Designing a minibinder against a LacI/GalR-like sensor domain

The target is a LacI/GalR-like sensor domain-containing transcriptional regulator from Rhodobacterales.

Target sequence: MEHGVAALILSPAYGAVDATFDAIARANVPTMQVLRRAVADVARFPFSVPDYRTGSRLATDHLLASGARRIAFLGGLEGREVTEARMSGYLAALSVAGMPPLHLPGRPTRAFGREAALRLAADHPEVDAVLCFNDLVALGLLSGCAQTGRRLGVDLKVVGFDDIEDCAQVWPGLTSVRCDVAGFGRGVAETVLRWLETGTKPPPETVTPVDLVIRASSEGQPHDP

Starting binder: MKEPPVIIKPLPDGNILIIVRKVPISDELKKKLIKLAVEVINAYIKNGKLKFINGKIVIVEEE

Backbone model:
């Protein structure tokens, strides 16, 4: 009985490098990279990811339109491609608005989010809005702001990223950038199947659209923006 | 002996590899690949890390 490989989908670990990529390349089969790029050669190994730049741009534009005067970005390790991608729209929006950026780096966890609430209150009291690396940071920030007495949506506007289930289950509800995970995963699978069935190679890079789900954490008071 | 048409293989460094086997492309293979791709991508978006325990994908919160 002969076992062969027809195609590969590589989902690189956070911060990983391609320790086995030479073996994958020698297999010489249809291979896609998703979410994180293991290798730069996307012409040979197509890469697919949610549109993080648009997501962070939508989130930052929303905060600016809501009257935010100083917006911080919370979480993400410096020097990581995913941090740069999630920050890129935030940096672009602030550049257009003539507003200086502020990044508080760290592992994007609930624990970091809780600590960041304390640090903002102590060291950056002028910050009135935040865009979080992900919803975990935002959820931790919610807990930390309860401790510091800042009211989310009123004293501090908060936007997360990913739109996990908890965003709709907490109070105030968490505004977040939504990636259509089911659509993204289906699209990747269908692209690989089309490649196998027809030989149609996907584009080197593909981004999946995102949108912003607005909830109470980022809305100002209706009569006092 | 029956082997699944789509296999998930954890790699060193925590990479995950979804392997499409060289078998006829049936409706069942297509459904399986879609399901697994969605599951793996969802886990990475929500957590950034996966473990493979007793033949199941387990989502691990990033620390």
């Amino acid at each position: 009985m002969e076992h062969g490989v027809a195609a590969l989908i590589l989902s690189p670990a956070y911060g990983a490098v391609d320790a086995t990529f030479d073996a994958i390349a020698r297999a010489n089969v249809p291979t896609m990279q998703v979410l994180r790029r293991a290798v730069a050669d996307v012409a040979r190994f197509p890469f697919s990811v949610p549109d993080y730049r648009t997501g962070s741009r939508l989130a930052t534009d929303h905060l600016l339109a809501s009257g935010a005067r100083r917006i911080a970005f919370l979480g993400g390790l410096e020097g990581r491609e995913v941090t740069e991608a999630r920050m890129s729209g935030y940096l672009a929006a602030l550049s257009v608005a003539g507003m200086p950026p502020l990044h508080l780096p760290g592992r994007p966890t609930r624990a970091f989010g809780r600590e960041a609430a304390l640090r903002l209150a102590a060291d950056h009291p002028e910050v009135d809005a935040v865009l979080c690396f992900n919803d975990l940071v935002a959820l931790g920030l919610l807990s930390g702001c309860a401790q510091t007495g800042r009211r989310l949506g009123v004293d501090l506007k908060v936007v997360g990223f990913d739109d996990i289930e908890d965003c709709a289950q907490v109070w105030p509800g968490l505004t977040s950038v939504r990636c259509d995970v089911a659509g993204f995963g289906r699209g990747v699978a269908e692209t690989v199947l089309r490649w196998l069935e027809t030989g149609t190679k996907p584009p080197p890079e593909t981004v999946t659209p995102v949108d912003l789900v607005i909830r109470a954490s980022s809305e100002g008071q209706p009569h006092d923006p | 002996m029956k082997e699944p048409p789509v296999i998930i293989k954890p790699l060193p460094d925590g990479n995950i590899l979804i392997i499409v086997r060289k078998v006829p492309i049936s409706d069942e293979l297509k459904k399986k690949l879609i399901k697994l791709a969605v599951e793996v991508i969802n886990a990475y978006i929500k957590n950034g890390k996966l473990k493979f325990i007793n033949g199941k994908i387990v989502i691990v919160e990033e620390e």

All structures and effects on binding described here were predicted by computer, and none was measured.

1. The first variant changed the binder at D13L, K22E, I41T and E63K, and predicted binding was much weaker, with no reliable placement on the target. Ile41, in the binder's helix, had rested against target Leu35 and Phe184, a greasy site that a small, polar threonine would probably fill poorly. Two loop charges were also reversed, so the cause remained uncertain.

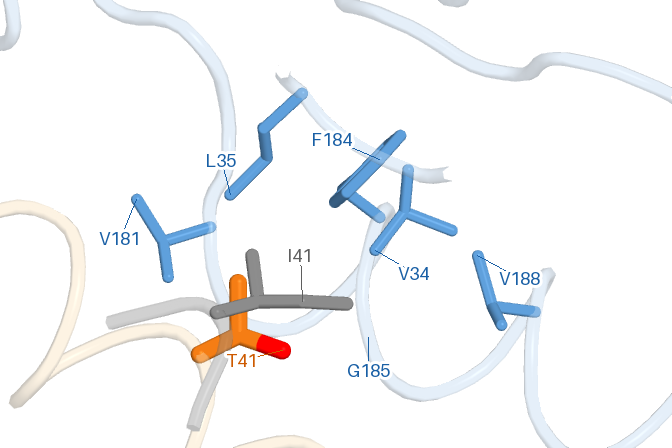
I41T near target Leu35 and Phe184, with the old side chain in gray, the new one in orange and target residues in blue. Dashes in these pictures mark polar contacts in a single prediction; only those that persist from model to model count as bonds in the text.

2. D13W, I18M and L33W also left predicted binding far weaker than at the start. Binder Ile18, in the second strand, had paired its backbone with target Ile9, while Leu33 lay against target Ala189 and Leu193. Tryptophan may have crowded that helix contact, but there was no trustworthy complex to inspect.

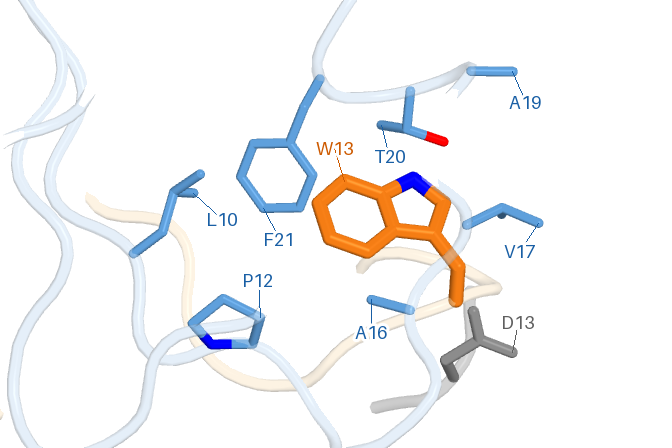
D13W with target Leu10, Pro12, Ala16 and Thr20.

3. With Y44F alone, predicted binding was essentially unchanged, and the starting design was kept. Removing the hydroxyl from this helix residue cost the hydrogen bond and packing with target Ser11, but the ring still lay on target Leu35. The hydrogen bond therefore seemed dispensable.

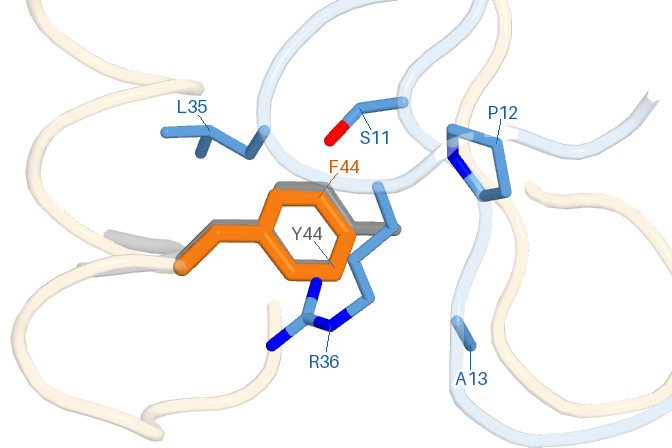
Y44F beside target Ser11, Leu35 and Arg36.

4. Combining I18F, K22V and L33F weakened predicted binding sharply and gave no dependable pose. Binder Lys22 had bonded to target Gly4 through its backbone, which valine could in principle still do. The rings at binder positions 18 and 33 may have been too bulky for sites previously held by aliphatic side chains.

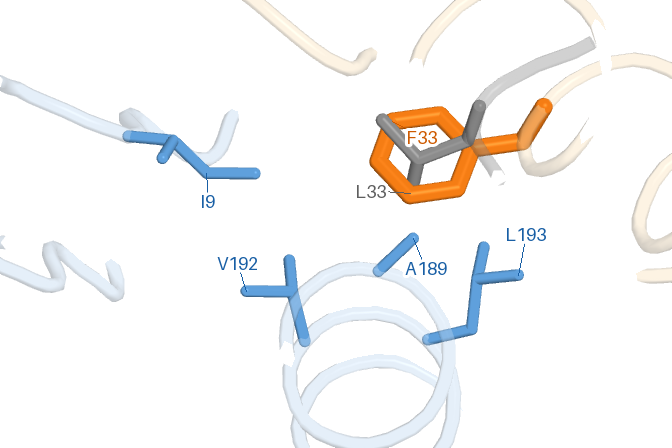
L33F among target Ile9, Ala189, Val192 and Leu193.

5. E3F, K30F and E62P made predicted binding much weaker, and the binder could not be placed with confidence. The two loop glutamates had made little or no contact. Lys30, in the binder's helix, had packed on target Leu193 and formed a salt bridge with Glu197, so losing its charge was one plausible cost.

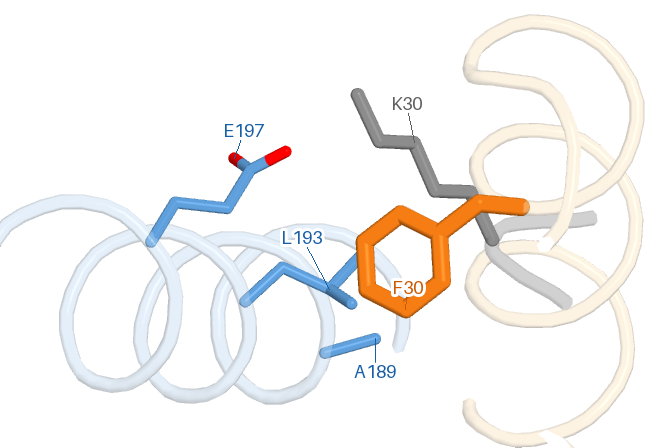
K30F, with the variant superposed on the earlier pose, near target Ala189, Leu193 and Glu197.

6. The single change L17V gave stronger predicted binding, and this variant became the best design so far. Like leucine, valine packed on target Leu8 and Leu10 from the binder's second strand. Elsewhere, binder Lys46 reached target Ile164, while binder Asn15 and Ile16 lost their hydrogen bonds to target Ala13 and Ser11. Valine's preference for strands may have helped, though the contacts offered no clear explanation.

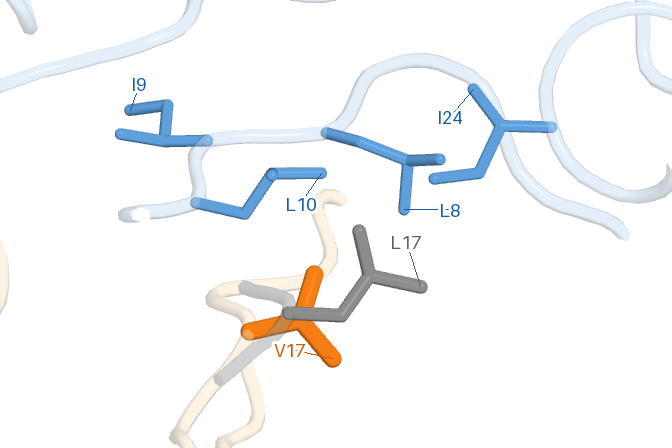
L17V next to target Leu8, Ile9 and Leu10.

7. Adding N15E, V20I and E62P to that design produced far weaker predicted binding. Binder Ile20 kept valine's backbone bonds to target Ala6 and Ala7, Glu15 added packing on target Pro12, and Pro62 met target Leu136. These preserved or added contacts did not account for the decline.

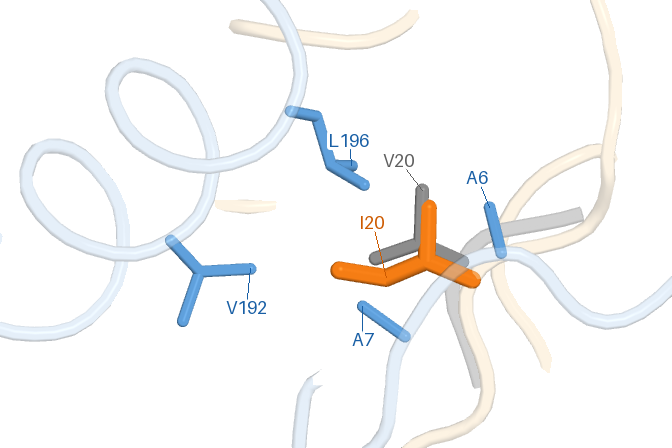
V20I with target Ala6, Ala7, Val192 and Leu196.

8. Predicted binding after I19Q, K46R and E62K was weaker than for the best design so far. Binder Gln19 still lay on target Val5 and Leu8, but its polar amide was probably a poorer match for them than isoleucine. Binder Arg46 only grazed target Ile164, where lysine had packed, and Lys62 made no lasting contact.

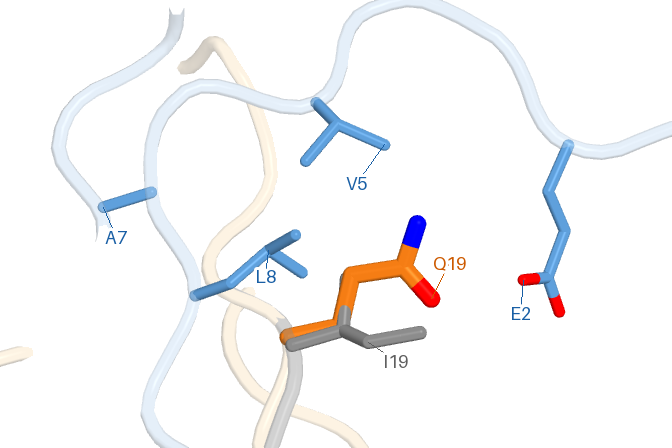
I19Q alongside target Val5, Ala7 and Leu8.

9. R21N by itself weakened predicted binding. Arginine at this position in the binder's strand had only brushed target Gly4 and Ala6, and asparagine did much the same, so the contacts left the result unexplained. Asparagine's lower strand propensity may have mattered.

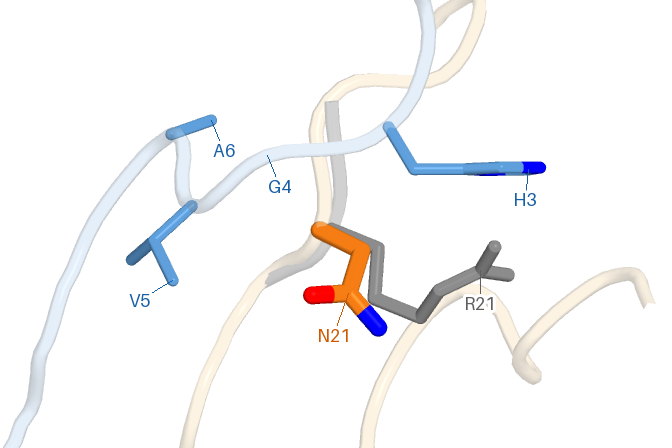
R21N near target His3, Gly4, Val5 and Ala6.

10. The variant with I18T, V38F and E63D was also predicted to bind more weakly. Binder Thr18 preserved the backbone pairing with target Ile9, but Asp63 lost the backbone hydrogen bond to target Arg107. Binder Phe38 packed on target Val181 and Ala182 and left Gly185. Binder Asn42, Tyr44 and Ile45 each lost a contact, suggesting that the larger ring had nudged the helix.

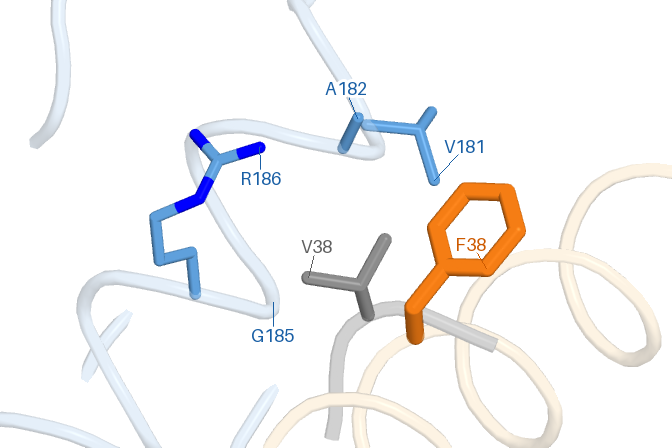
V38F beside target Val181, Ala182 and Gly185.

11. I16P, V40M and Y44F together strengthened predicted binding, and all three were carried forward. Val40, in the binder's helix, had made no consistent contact, whereas the longer methionine reached target Ile9 and Leu10. Binder Phe44 kept tyrosine's packing on target Ser11, Leu35 and Arg36, and Pro16 only skimmed the target's strand. Binder Ile41 gained packing on target Leu35, though Lys46 left target Ile164. The methionine's new hydrophobic contact was a plausible source of the gain, but was not tested separately.

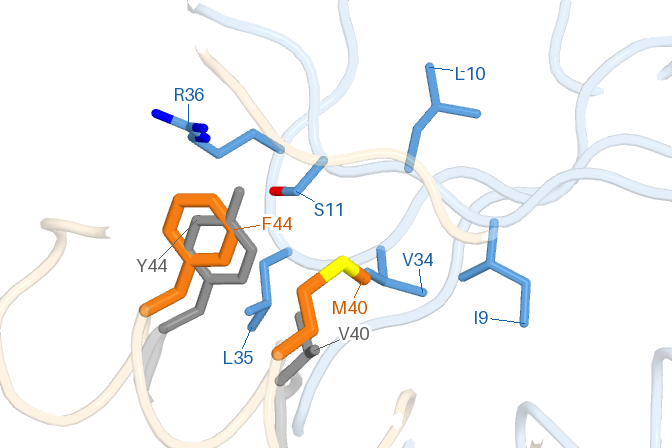
Y44F and V40M with target Ile9, Leu10, Leu35 and Arg36.

12. With V20D, L33I and I45L on this new background, predicted binding fell steeply and no convincing pose emerged. Binder Val20 had paired with target Ala6 and Ala7 and packed on the latter, an unpromising place for a charged aspartate. The two helix changes kept their hydrophobic character but altered the branching against target Ala189 and Leu193 (position 33) and Leu35 and Asp162 (position 45).

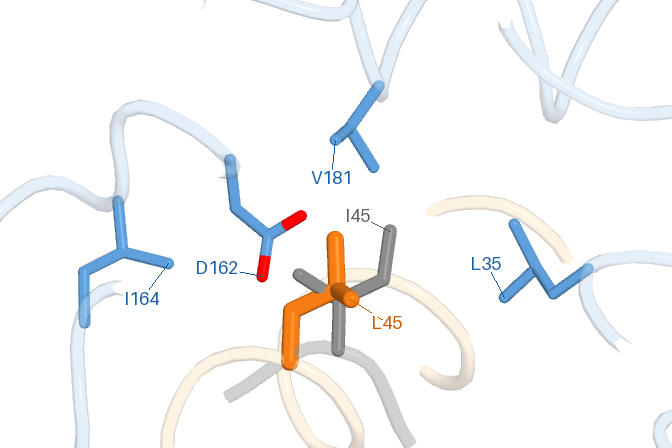
I45L among target Leu35, Asp162, Ile164 and Val181.

13. A37I, I45Q, K46H and E63Q yielded stronger predicted binding, making this the best design so far. Ala37, in the binder's helix, had touched only target Gly185. Isoleucine also reached target Ile9, Phe184, Val188 and Ala189, apparently filling a hydrophobic gap between the target's strand and helix. Binder Gln45 gave up target Leu35 but stayed on Asp162, a reasonable neighbour for an amide. Binder His46 packed on target Ile164, and the backbone of Gln63 bonded to target Arg107. The largest gain in packing was at position 37, although any of the four changes could have contributed.

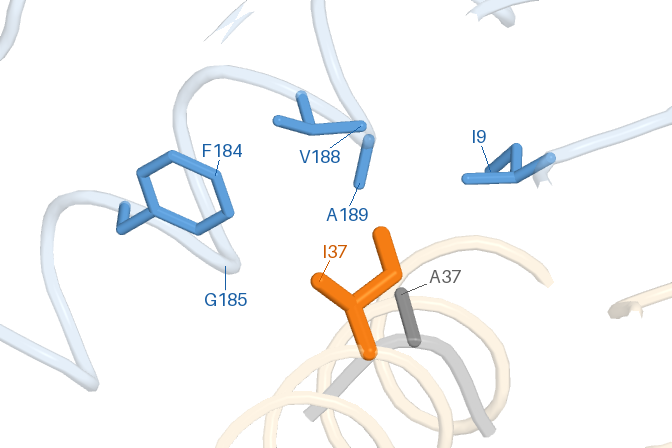
A37I surrounded by target Ile9, Phe184, Gly185, Val188 and Ala189.

14. Next came I18N, I19S, M40E and E61Q, for which predicted binding was much weaker. The binder shifted, and its Gly55 and Ile57 now paired with target Ser11 and Ile9. Binder Asn18 and Glu40 had no stable contact, Ser19 lost the packing on target Val5 and Leu8, and Gln61 lacked the salt bridge to target Arg110. Making three hydrophobic residues polar probably undermined the original strand pairing.

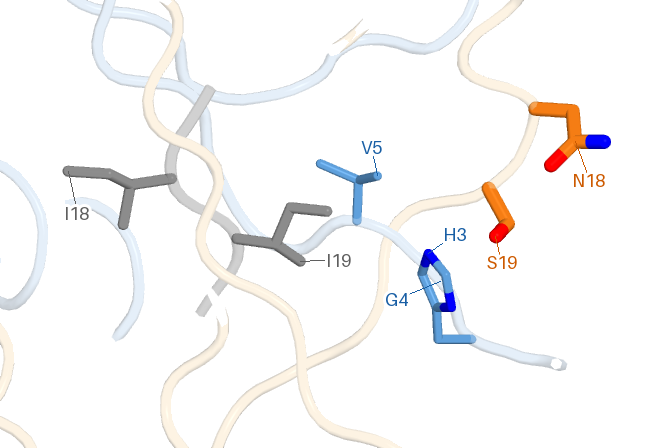
I19S and I18N, with the old binder superposed on the new pose, near target His3, Gly4 and Val5.

15. I25Q made no appreciable difference to predicted binding and was not retained. In the loop before the binder's helix, isoleucine had packed on target Leu193, Leu196 and Glu197. Glutamine packed only on Leu193 but also hydrogen-bonded to its backbone, perhaps an even trade.

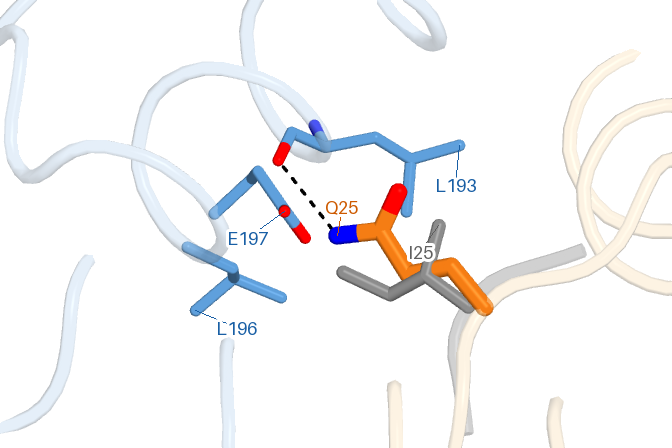
I25Q beside target Leu193, Leu196 and Glu197.

16. D13A, L33W, F44I and E62V brought a large drop in predicted binding. Binder Trp33 added target Val192 to leucine's contacts, and Ile44 stayed on target Leu35 and Arg36. The two loop positions had scarcely been in contact. However, binder Ile37 lost target Phe184 and Asn15 lost its hydrogen bond to target Arg36. The tryptophan may have propped the helix away from the target, though its effect was not isolated.

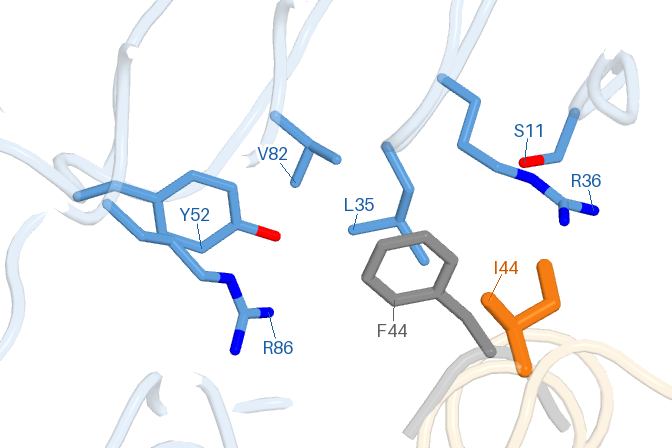
F44I near target Ser11, Leu35 and Arg36.

17. Predicted binding with I18E, Q45L and E61D was far weaker, and no credible complex formed. The binder gained a charge at the strand position paired with target Ile9, lost the amide beside target Asp162, and had a shorter acid with which to reach target Arg110. Any of these could have been costly.

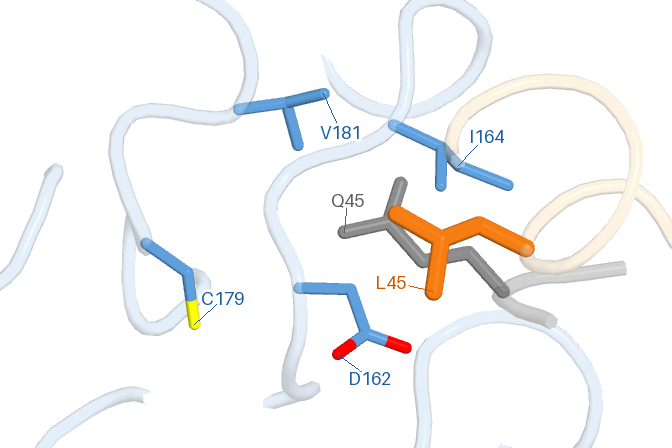
Q45L with target Asp162, Ile164 and Val181.

The best design overall was variant 13, which carried I16P, L17V, A37I, V40M, Y44F, I45Q, K46H and E63Q. Its interface was modelled with confidence, and its predicted binding was much stronger than that of the starting binder.

Final binder: MKEPPVIIKPLPDGNPVIIVRKVPISDELKKKLIKLIVEMINAFQHNGKLKFINGKIVIVEEQ

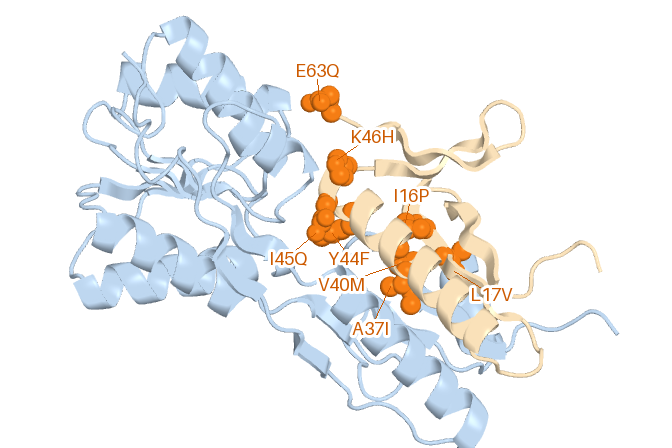
The final complex, with the target in pale blue, the binder in pale orange and side chains that differ from the start as orange spheres.

The predictions favor a binder that pairs a strand with the target's Gly4 to Ile9 segment and lays a helix alongside it. On the strand, they favor branched hydrophobic side chains: Val17 and Ile19 against target Leu8, Ile18 paired with target Ile9, and Val20 on target Ala7. On the helix, they favor aliphatic Leu33, Ile37 and Ile41 along the target surface from Val181 to Leu193, Met40 reaching target Ile9 and Leu10, and either aromatic residue tested, phenylalanine or tyrosine, at position 44 over target Leu35.

Around this core, the preferred design placed Gln45 by target Asp162 and His46 on target Ile164, with salt bridges from binder Lys30 to target Glu190 and from binder Glu61 to target Arg110. Binder position 25 accepted isoleucine or glutamine.

The predictions argue against polar or charged residues at binder positions 18 to 20 and 41, asparagine at 21, and large rings at 33 or 38. Every variant that replaced Ile18 or Leu33 had weaker predicted binding. Except for the asparagine, these cautions came from combined changes and are correspondingly less certain.